Mutating a nanobody against the RQC P-site tRNA stabilizing factor

A glutamate projects from a helix of the RQC P-site tRNA stabilizing factor of the Terrabacteria group, placing a negative charge beside hydrophobic loop residues. This protein is our target, and the binder is a 121-residue nanobody. Every structure and effect on binding described here comes from computation, not experiment.

Target sequence: MRLDRYLKVSRLIKRRSVAKEVADGGSIFVNGRVAKPSTEVKIGDELELKLGRNIIGVKVVLLLDHADVLQAEEMYEILYQESMTERRS

Starting nanobody: QVQLVESGGGSVQAGGSLRLSCAASGVTGIIKAMGWFRQAPGKQREFVAAIIWSKGNTYYADSVKGRFTITRDNAKNTMYLQMDSLKPEDTAVYYCNALIRYPSGKWVNYWGQGTQVTVSS

Numbering runs sequentially along each chain, without an antibody scheme. Initially, binder Lys55 forms a salt bridge with that glutamate, Glu74, while binder Lys32 and Arg101 pair with target Glu77. Binder Phe37, Ile52, Tyr59, Leu99 and Trp107 supply the packing. Each step mutates the parent, the best nanobody so far, and only improvements are carried forward.

Step 1 changes arginine 101 to leucine and tryptophan 107 to tyrosine, both in the third binding loop, CDR3. The predicted verdict is reduced binding. Leucine cannot keep the salt bridge to target Glu77, and tyrosine offers less surface to target Lys59, Glu77 and Leu79. The variant has no reliable pose, and either loss could be responsible.

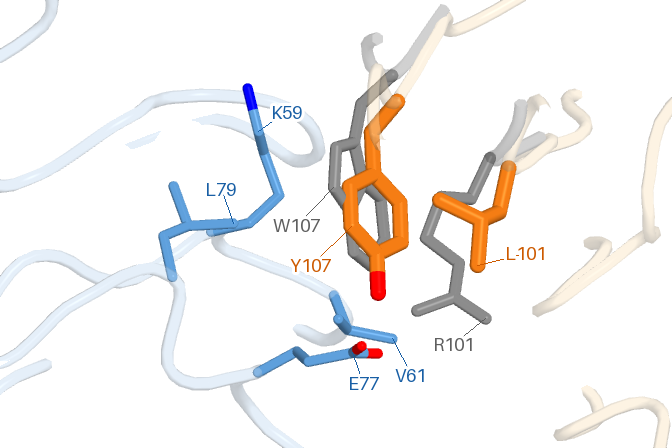
Arginine 101 to leucine and tryptophan 107 to tyrosine on the parent's pose, with old side chains gray, new ones orange, and target Lys59, Val61, Glu77 and Leu79 blue. The close-ups each come from a single predicted structure, whose polar contacts are dashed; the description keeps to bonds found in a majority of the models.

Step 2 changes lysine 55 to serine in CDR2. This variant is expected to bind more tightly than the parent. The salt bridge to target Glu74 becomes a hydrogen bond, binder Ile52 and Asn57 now rest against that glutamate, and Asn57 also hydrogen-bonds to it. The shorter side chain may let its neighbors approach. This becomes the parent.

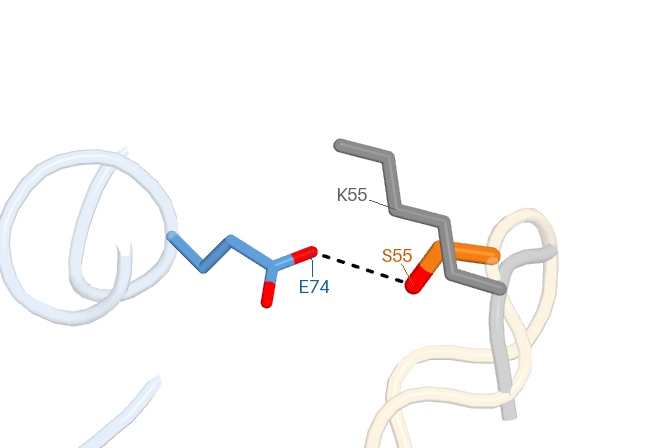
Lysine 55 to serine, beside target Glu74.

Step 3 changes tyrosine 59 to glutamate in CDR2 and leucine 99 to proline in CDR3. Computationally, the variant binds far less favorably than the parent. Tyr59 lay against target Leu62, Leu64, Gln71 and Glu74, hydrogen-bonding to the last, while Leu99 covered target Val61. No dependable pose remains, perhaps because glutamate repels Glu74 or proline distorts the backbone.

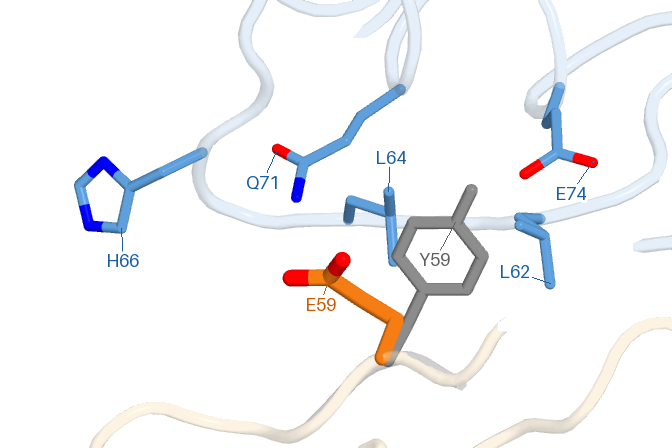
Tyrosine 59 to glutamate on the parent's pose, near target Leu62, Leu64, Gln71 and Glu74.

Step 4 changes isoleucine 52 to leucine in CDR2. The computed verdict is greatly reduced binding. Ile52 sat against target Leu62 and Glu74, whereas the variant cannot be placed with confidence. These side chains are equal in size and similarly hydrophobic, so the position of the branch probably matters.

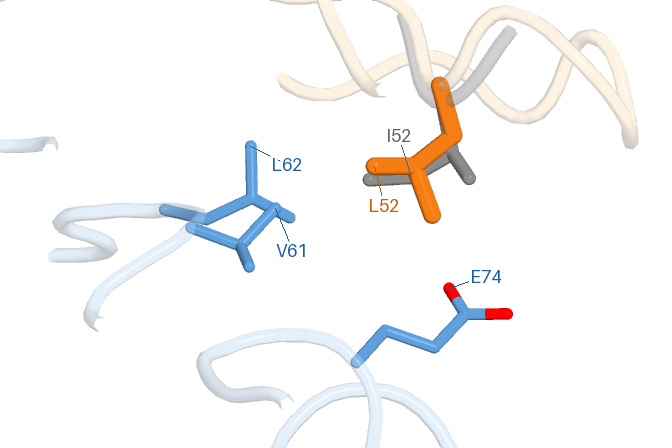
Isoleucine 52 to leucine, near target Val61, Leu62 and Glu74.

Step 5 combines lysine 32 to leucine, isoleucine 52 to valine, tyrosine 59 to phenylalanine and asparagine 97 to lysine. The variant is predicted to bind far less tightly. It removes CDR1's charge partner for target Glu77 and a hydroxyl directed at Glu74, shrinks position 52, and adds charge near target Ile43. Its placement is uncertain, and these effects cannot be separated.

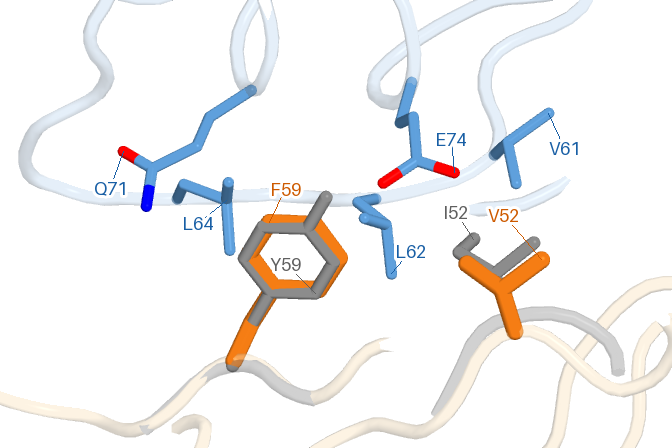
Tyrosine 59 to phenylalanine and isoleucine 52 to valine on the parent's pose, near target Leu62, Leu64 and Glu74.

Step 6 changes serine 55 to glutamate. In the model, binding is far less favorable than the parent's. Serine donated a hydrogen bond to target Glu74, which a charged glutamate cannot do. Repulsion between the two carboxylates may explain why no convincing complex emerges.

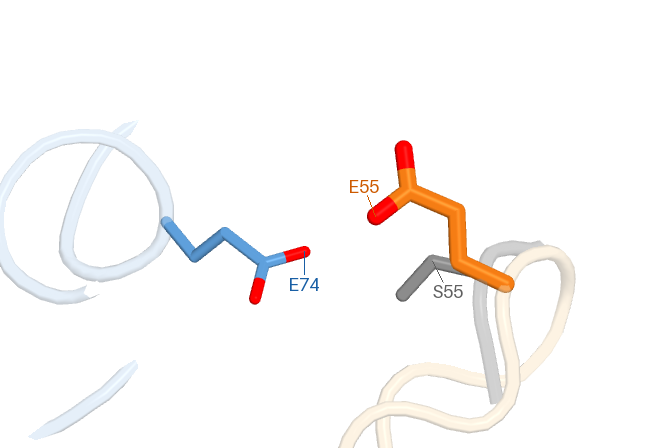
Serine 55 to glutamate on the parent's pose, beside target Glu74.

Step 7 changes tyrosine 59 to phenylalanine and tryptophan 107 to phenylalanine. The predicted verdict is much weaker binding. Both positions stay aromatic, but one loses its hydroxyl for target Glu74 and the other has less ring to lay across target Lys59, Glu77 and Leu79. No trustworthy pose results, suggesting that aromatic character is insufficient at one position or both.

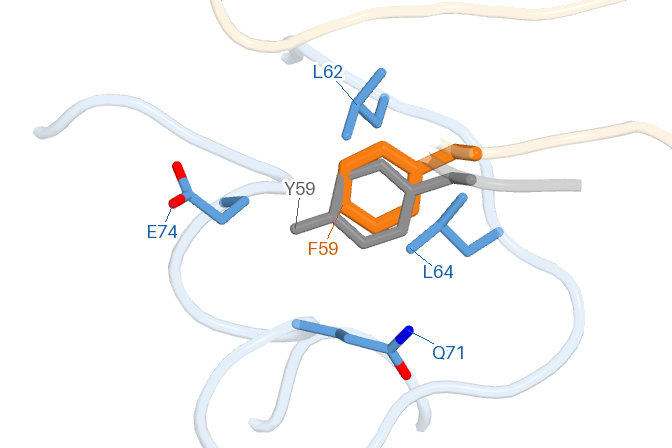
Tyrosine 59 to phenylalanine, near target Leu62, Leu64, Gln71 and Glu74.

Step 8 combines isoleucine 52 to leucine, serine 55 to arginine, tyrosine 59 to phenylalanine and asparagine 109 to isoleucine. We expect this variant to bind far less tightly. Three partners of target Glu74 change, along with the side chain that hydrogen-bonded to target Ile43, and the pose is unresolved. Leu52, already damaging alone, could be enough to explain this.

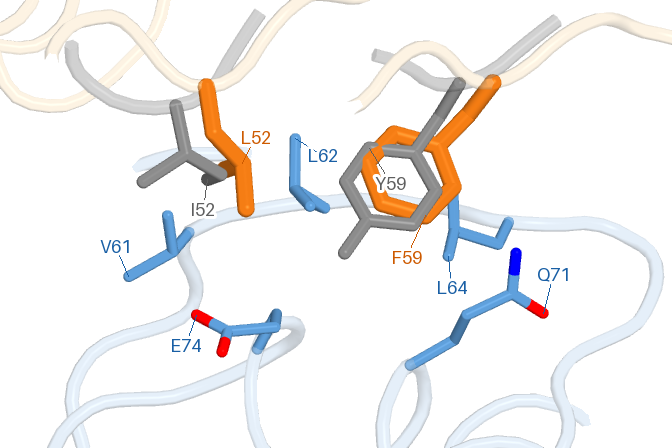
Tyrosine 59 to phenylalanine and isoleucine 52 to leucine, near target Leu62, Leu64 and Glu74.

Step 9 changes asparagine 109 to glycine in CDR3. Computationally, this binder falls far behind the parent. Asn109 hydrogen-bonded to the backbone of target Ile43, and the variant has no clear binding position. Glycine removes the side chain and loosens the binder's backbone, and either could contribute.

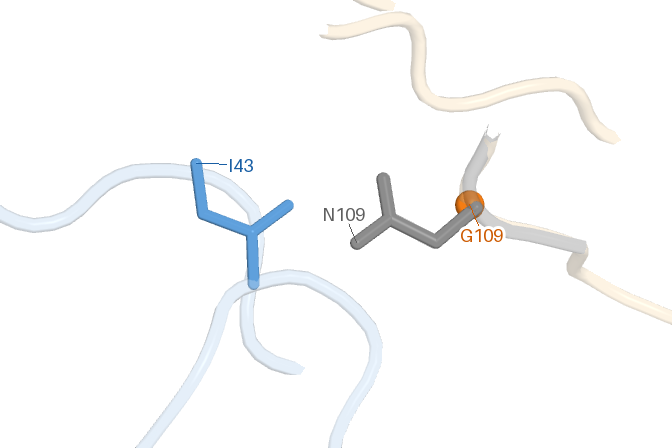
Asparagine 109 to glycine, beside target Ile43.

Step 10 combines alanine 33 to valine in CDR1 with asparagine 97 to serine, tyrosine 102 to leucine and proline 103 to serine in CDR3. The computed verdict is improved binding. Val33 nestles against target Val61, which alanine only grazed. Ser97 gives up a faint contact with target Ile43, positions 102 and 103 make no lasting contact before or after, and binder Asn109 loses its hydrogen bond. Better hydrophobic packing is a plausible cause, though valine is not tested alone. All four mutations enter the parent.

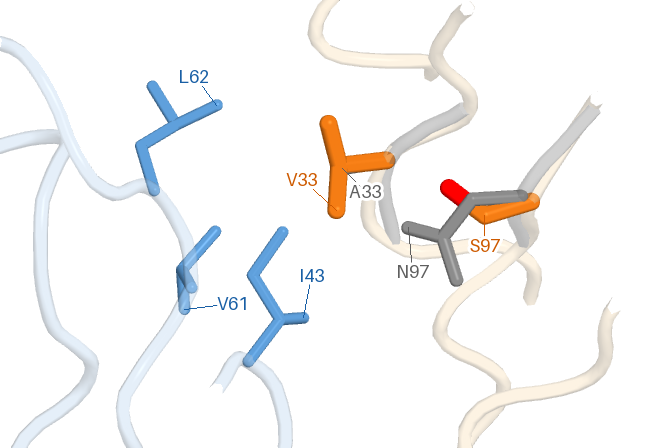
Alanine 33 to valine and asparagine 97 to serine, near target Ile43, Val61 and Leu62.

Step 11 combines isoleucine 52 to histidine, serine 55 to arginine, tyrosine 59 to arginine and tryptophan 107 to leucine. The variant is predicted to bind much more weakly. Arginines might seem suited to target Glu74, but the side chains covering target Leu62, Leu64 and Leu79 are replaced and no credible pose appears. Added charge apparently cannot compensate.

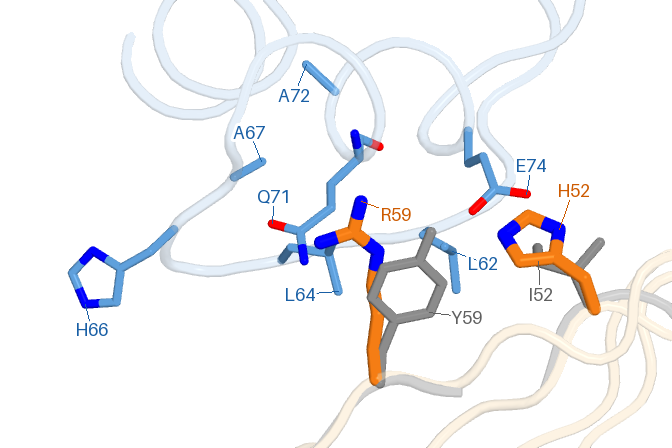
Tyrosine 59 to arginine and isoleucine 52 to histidine on the parent's pose, near target Leu62, Leu64, Gln71 and Glu74.

Step 12 combines valine 33 to leucine, serine 55 to phenylalanine, tyrosine 59 to phenylalanine and asparagine 109 to leucine. Modelled binding is far less favorable. Val33 met target Val61, Asn109 met target Ile43, and the other two placed hydroxyls near Glu74. With no firm pose to inspect, crowding or a carboxylate deprived of polar partners remain guesses.

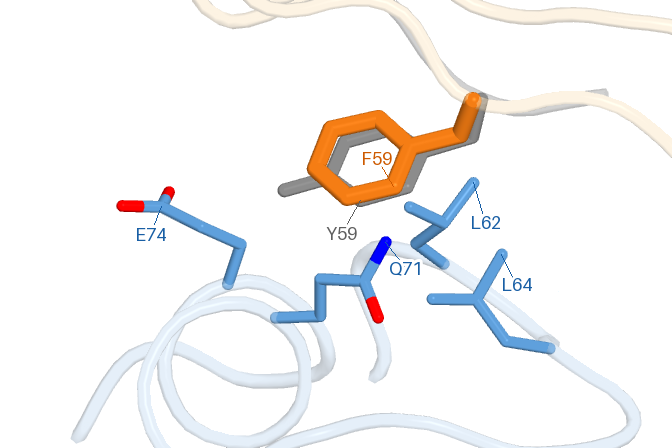
Tyrosine 59 to phenylalanine, with target Leu62, Leu64, Gln71 and Glu74.

Step 13 changes arginine 101 to lysine and asparagine 109 to tyrosine. The predicted verdict is stronger binding. By now Arg101 has no steady partner on the target, and neither does lysine. Tyr109 leans on target Ile43 as asparagine did, while binder Phe37 loses contact with Ile43 and binder Ile52 with target Leu62. The broad ring may cover Ile43 better, but the contacts do not establish this. Both mutations are kept.

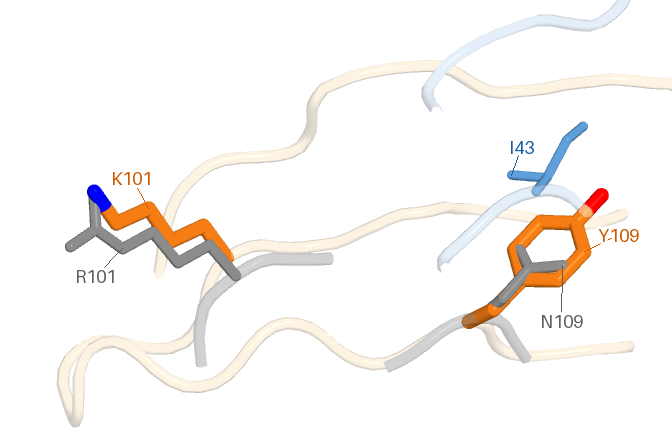
Asparagine 109 to tyrosine and arginine 101 to lysine, with target Ile43.

Step 14 changes asparagine 57 to methionine in CDR2. This variant is expected to bind far less tightly than the parent. Asn57 touched and hydrogen-bonded to target Glu74, whereas methionine makes no lasting contact. Binder Tyr59 also loses its hydrogen bond to Glu74, although Ile52 regains target Leu62. The polar contacts around the glutamate seem to support one another.

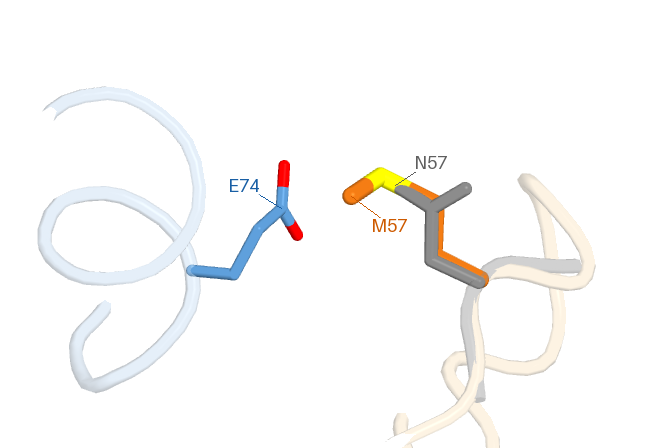
Asparagine 57 to methionine, beside target Glu74.

Step 15 combines alanine 50 to glycine, tyrosine 59 to serine, leucine 99 to isoleucine and tyrosine 109 to leucine. Computationally, binding is far poorer. Ala50 only brushed target Leu62, but the tyrosines covered target Leu62, Leu64 and Ile43, and Leu99 spanned Ile43 and Val61. The pose becomes uncertain, plausibly through lost packing in both areas.

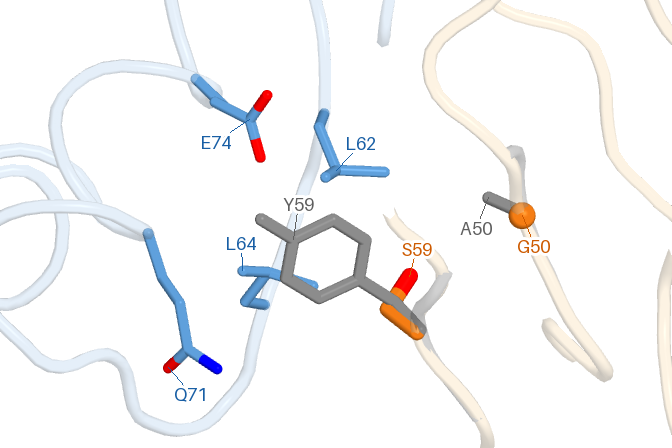
Tyrosine 59 to serine and alanine 50 to glycine on the parent's pose, near target Leu62, Leu64, Gln71 and Glu74.

Step 16 combines valine 33 to proline, isoleucine 52 to glutamine, serine 55 to threonine and tyrosine 109 to asparagine. The computed verdict is sharply reduced binding. The old residues contacted target Val61, Glu74 and Ile43, and the variant has no reliable placement. Threonine keeps a hydroxyl and Asn109 was tolerated earlier, so proline and glutamine are reasonable but unproven suspects.

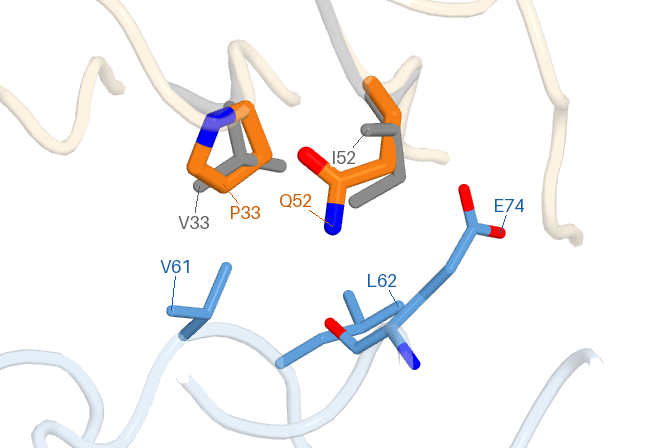
Isoleucine 52 to glutamine and valine 33 to proline on the parent's pose, near target Val61, Leu62 and Glu74.

Step 17 combines isoleucine 52 to phenylalanine, serine 55 to proline, asparagine 57 to phenylalanine and leucine 99 to proline. The variant is predicted to bind far less tightly. Positions 55 and 57 lose the groups that hydrogen-bonded to target Glu74, and the leucine against target Ile43 and Val61 is gone. The prolines may also reshape the loops, and no convincing complex forms.

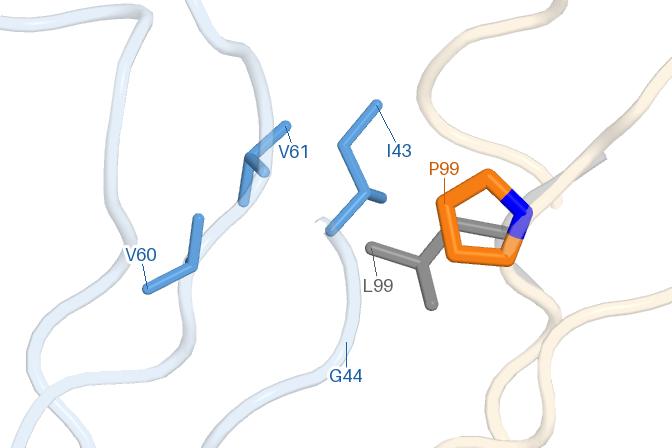
Leucine 99 to proline on the parent's pose, near target Ile43, Gly44, Val60 and Val61.

Step 18 changes tryptophan 107 to asparagine. In the calculation, this binder compares very unfavorably with the parent. The indole stretched across target Lys59, Glu77 and Leu79, and without it the pose is unresolved. Even charged side chains have nonpolar stems, which a small amide probably cannot cover.

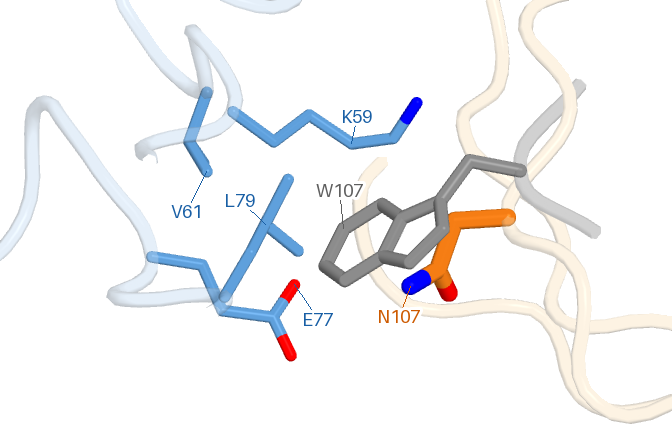
Tryptophan 107 to asparagine, near target Lys59, Val61, Glu77 and Leu79.

Step 19 changes tyrosine 109 to alanine. The predicted verdict is much weaker binding. Alanine scarcely reaches target Ile43, and the return of framework Phe37 to that residue does not compensate. Binder Ser55 also loses its hydrogen bond to Glu74, and Trp107 leaves target Leu79, suggesting that the tyrosine steadies the wider interface.

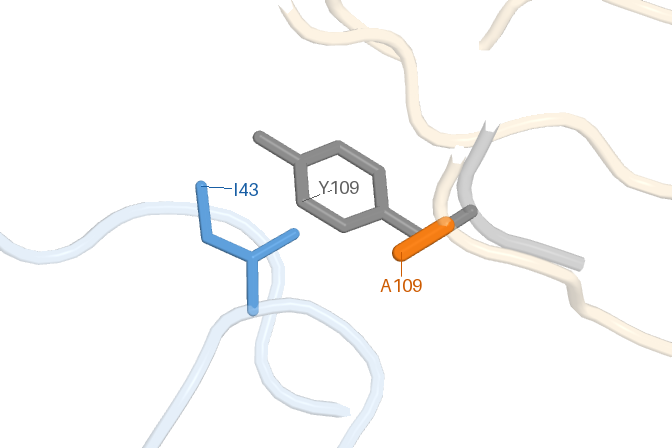
Tyrosine 109 to alanine, beside target Ile43.

The best design is the one from step 13, with a confidently modelled interface and far better predicted binding than the start. It carries Val33, Ser55, Ser97, Lys101, Leu102, Ser103 and Tyr109.

Final nanobody: QVQLVESGGGSVQAGGSLRLSCAASGVTGIIKVMGWFRQAPGKQREFVAAIIWSSGNTYYADSVKGRFTITRDNAKNTMYLQMDSLKPEDTAVYYCSALIKLSSGKWVYYWGQGTQVTVSS

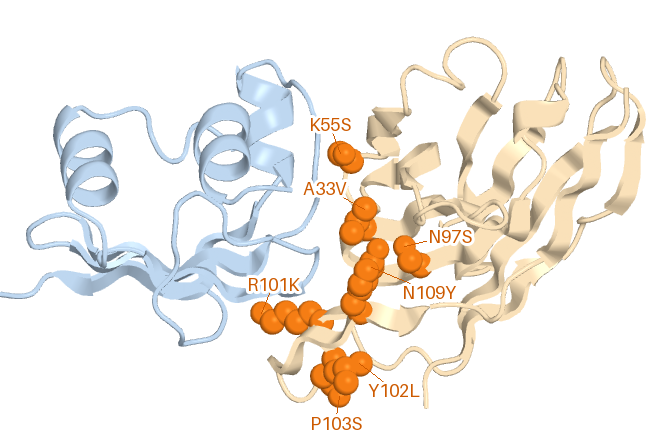
The final complex, with the target pale blue, the binder pale orange and side chains that differ from the start as orange spheres.

The predictions favor surrounding target Glu74 with neutral hydrogen-bond donors: binder Ser55, Asn57 and Tyr59, whose ring also covers target Leu62, Leu64 and Gln71. Beside them, they favor isoleucine's particular shape at binder position 52. They also favor large aromatics in CDR3, with Trp107 across target Lys59, Glu77 and Leu79, and Tyr109 on target Ile43. The binder's aliphatic Val33 and Leu99 cover target Val61, and its positive Lys32 pairs with Glu77, although these three and Tyr59 are never mutated alone.

The predictions disfavor negative charge at binder position 55, leucine at 52, a nonpolar replacement for Asn57, and small side chains at 107 or 109. Prolines at contact positions and removal of the Tyr59 hydroxyl also look risky, but that evidence comes only from combined mutations.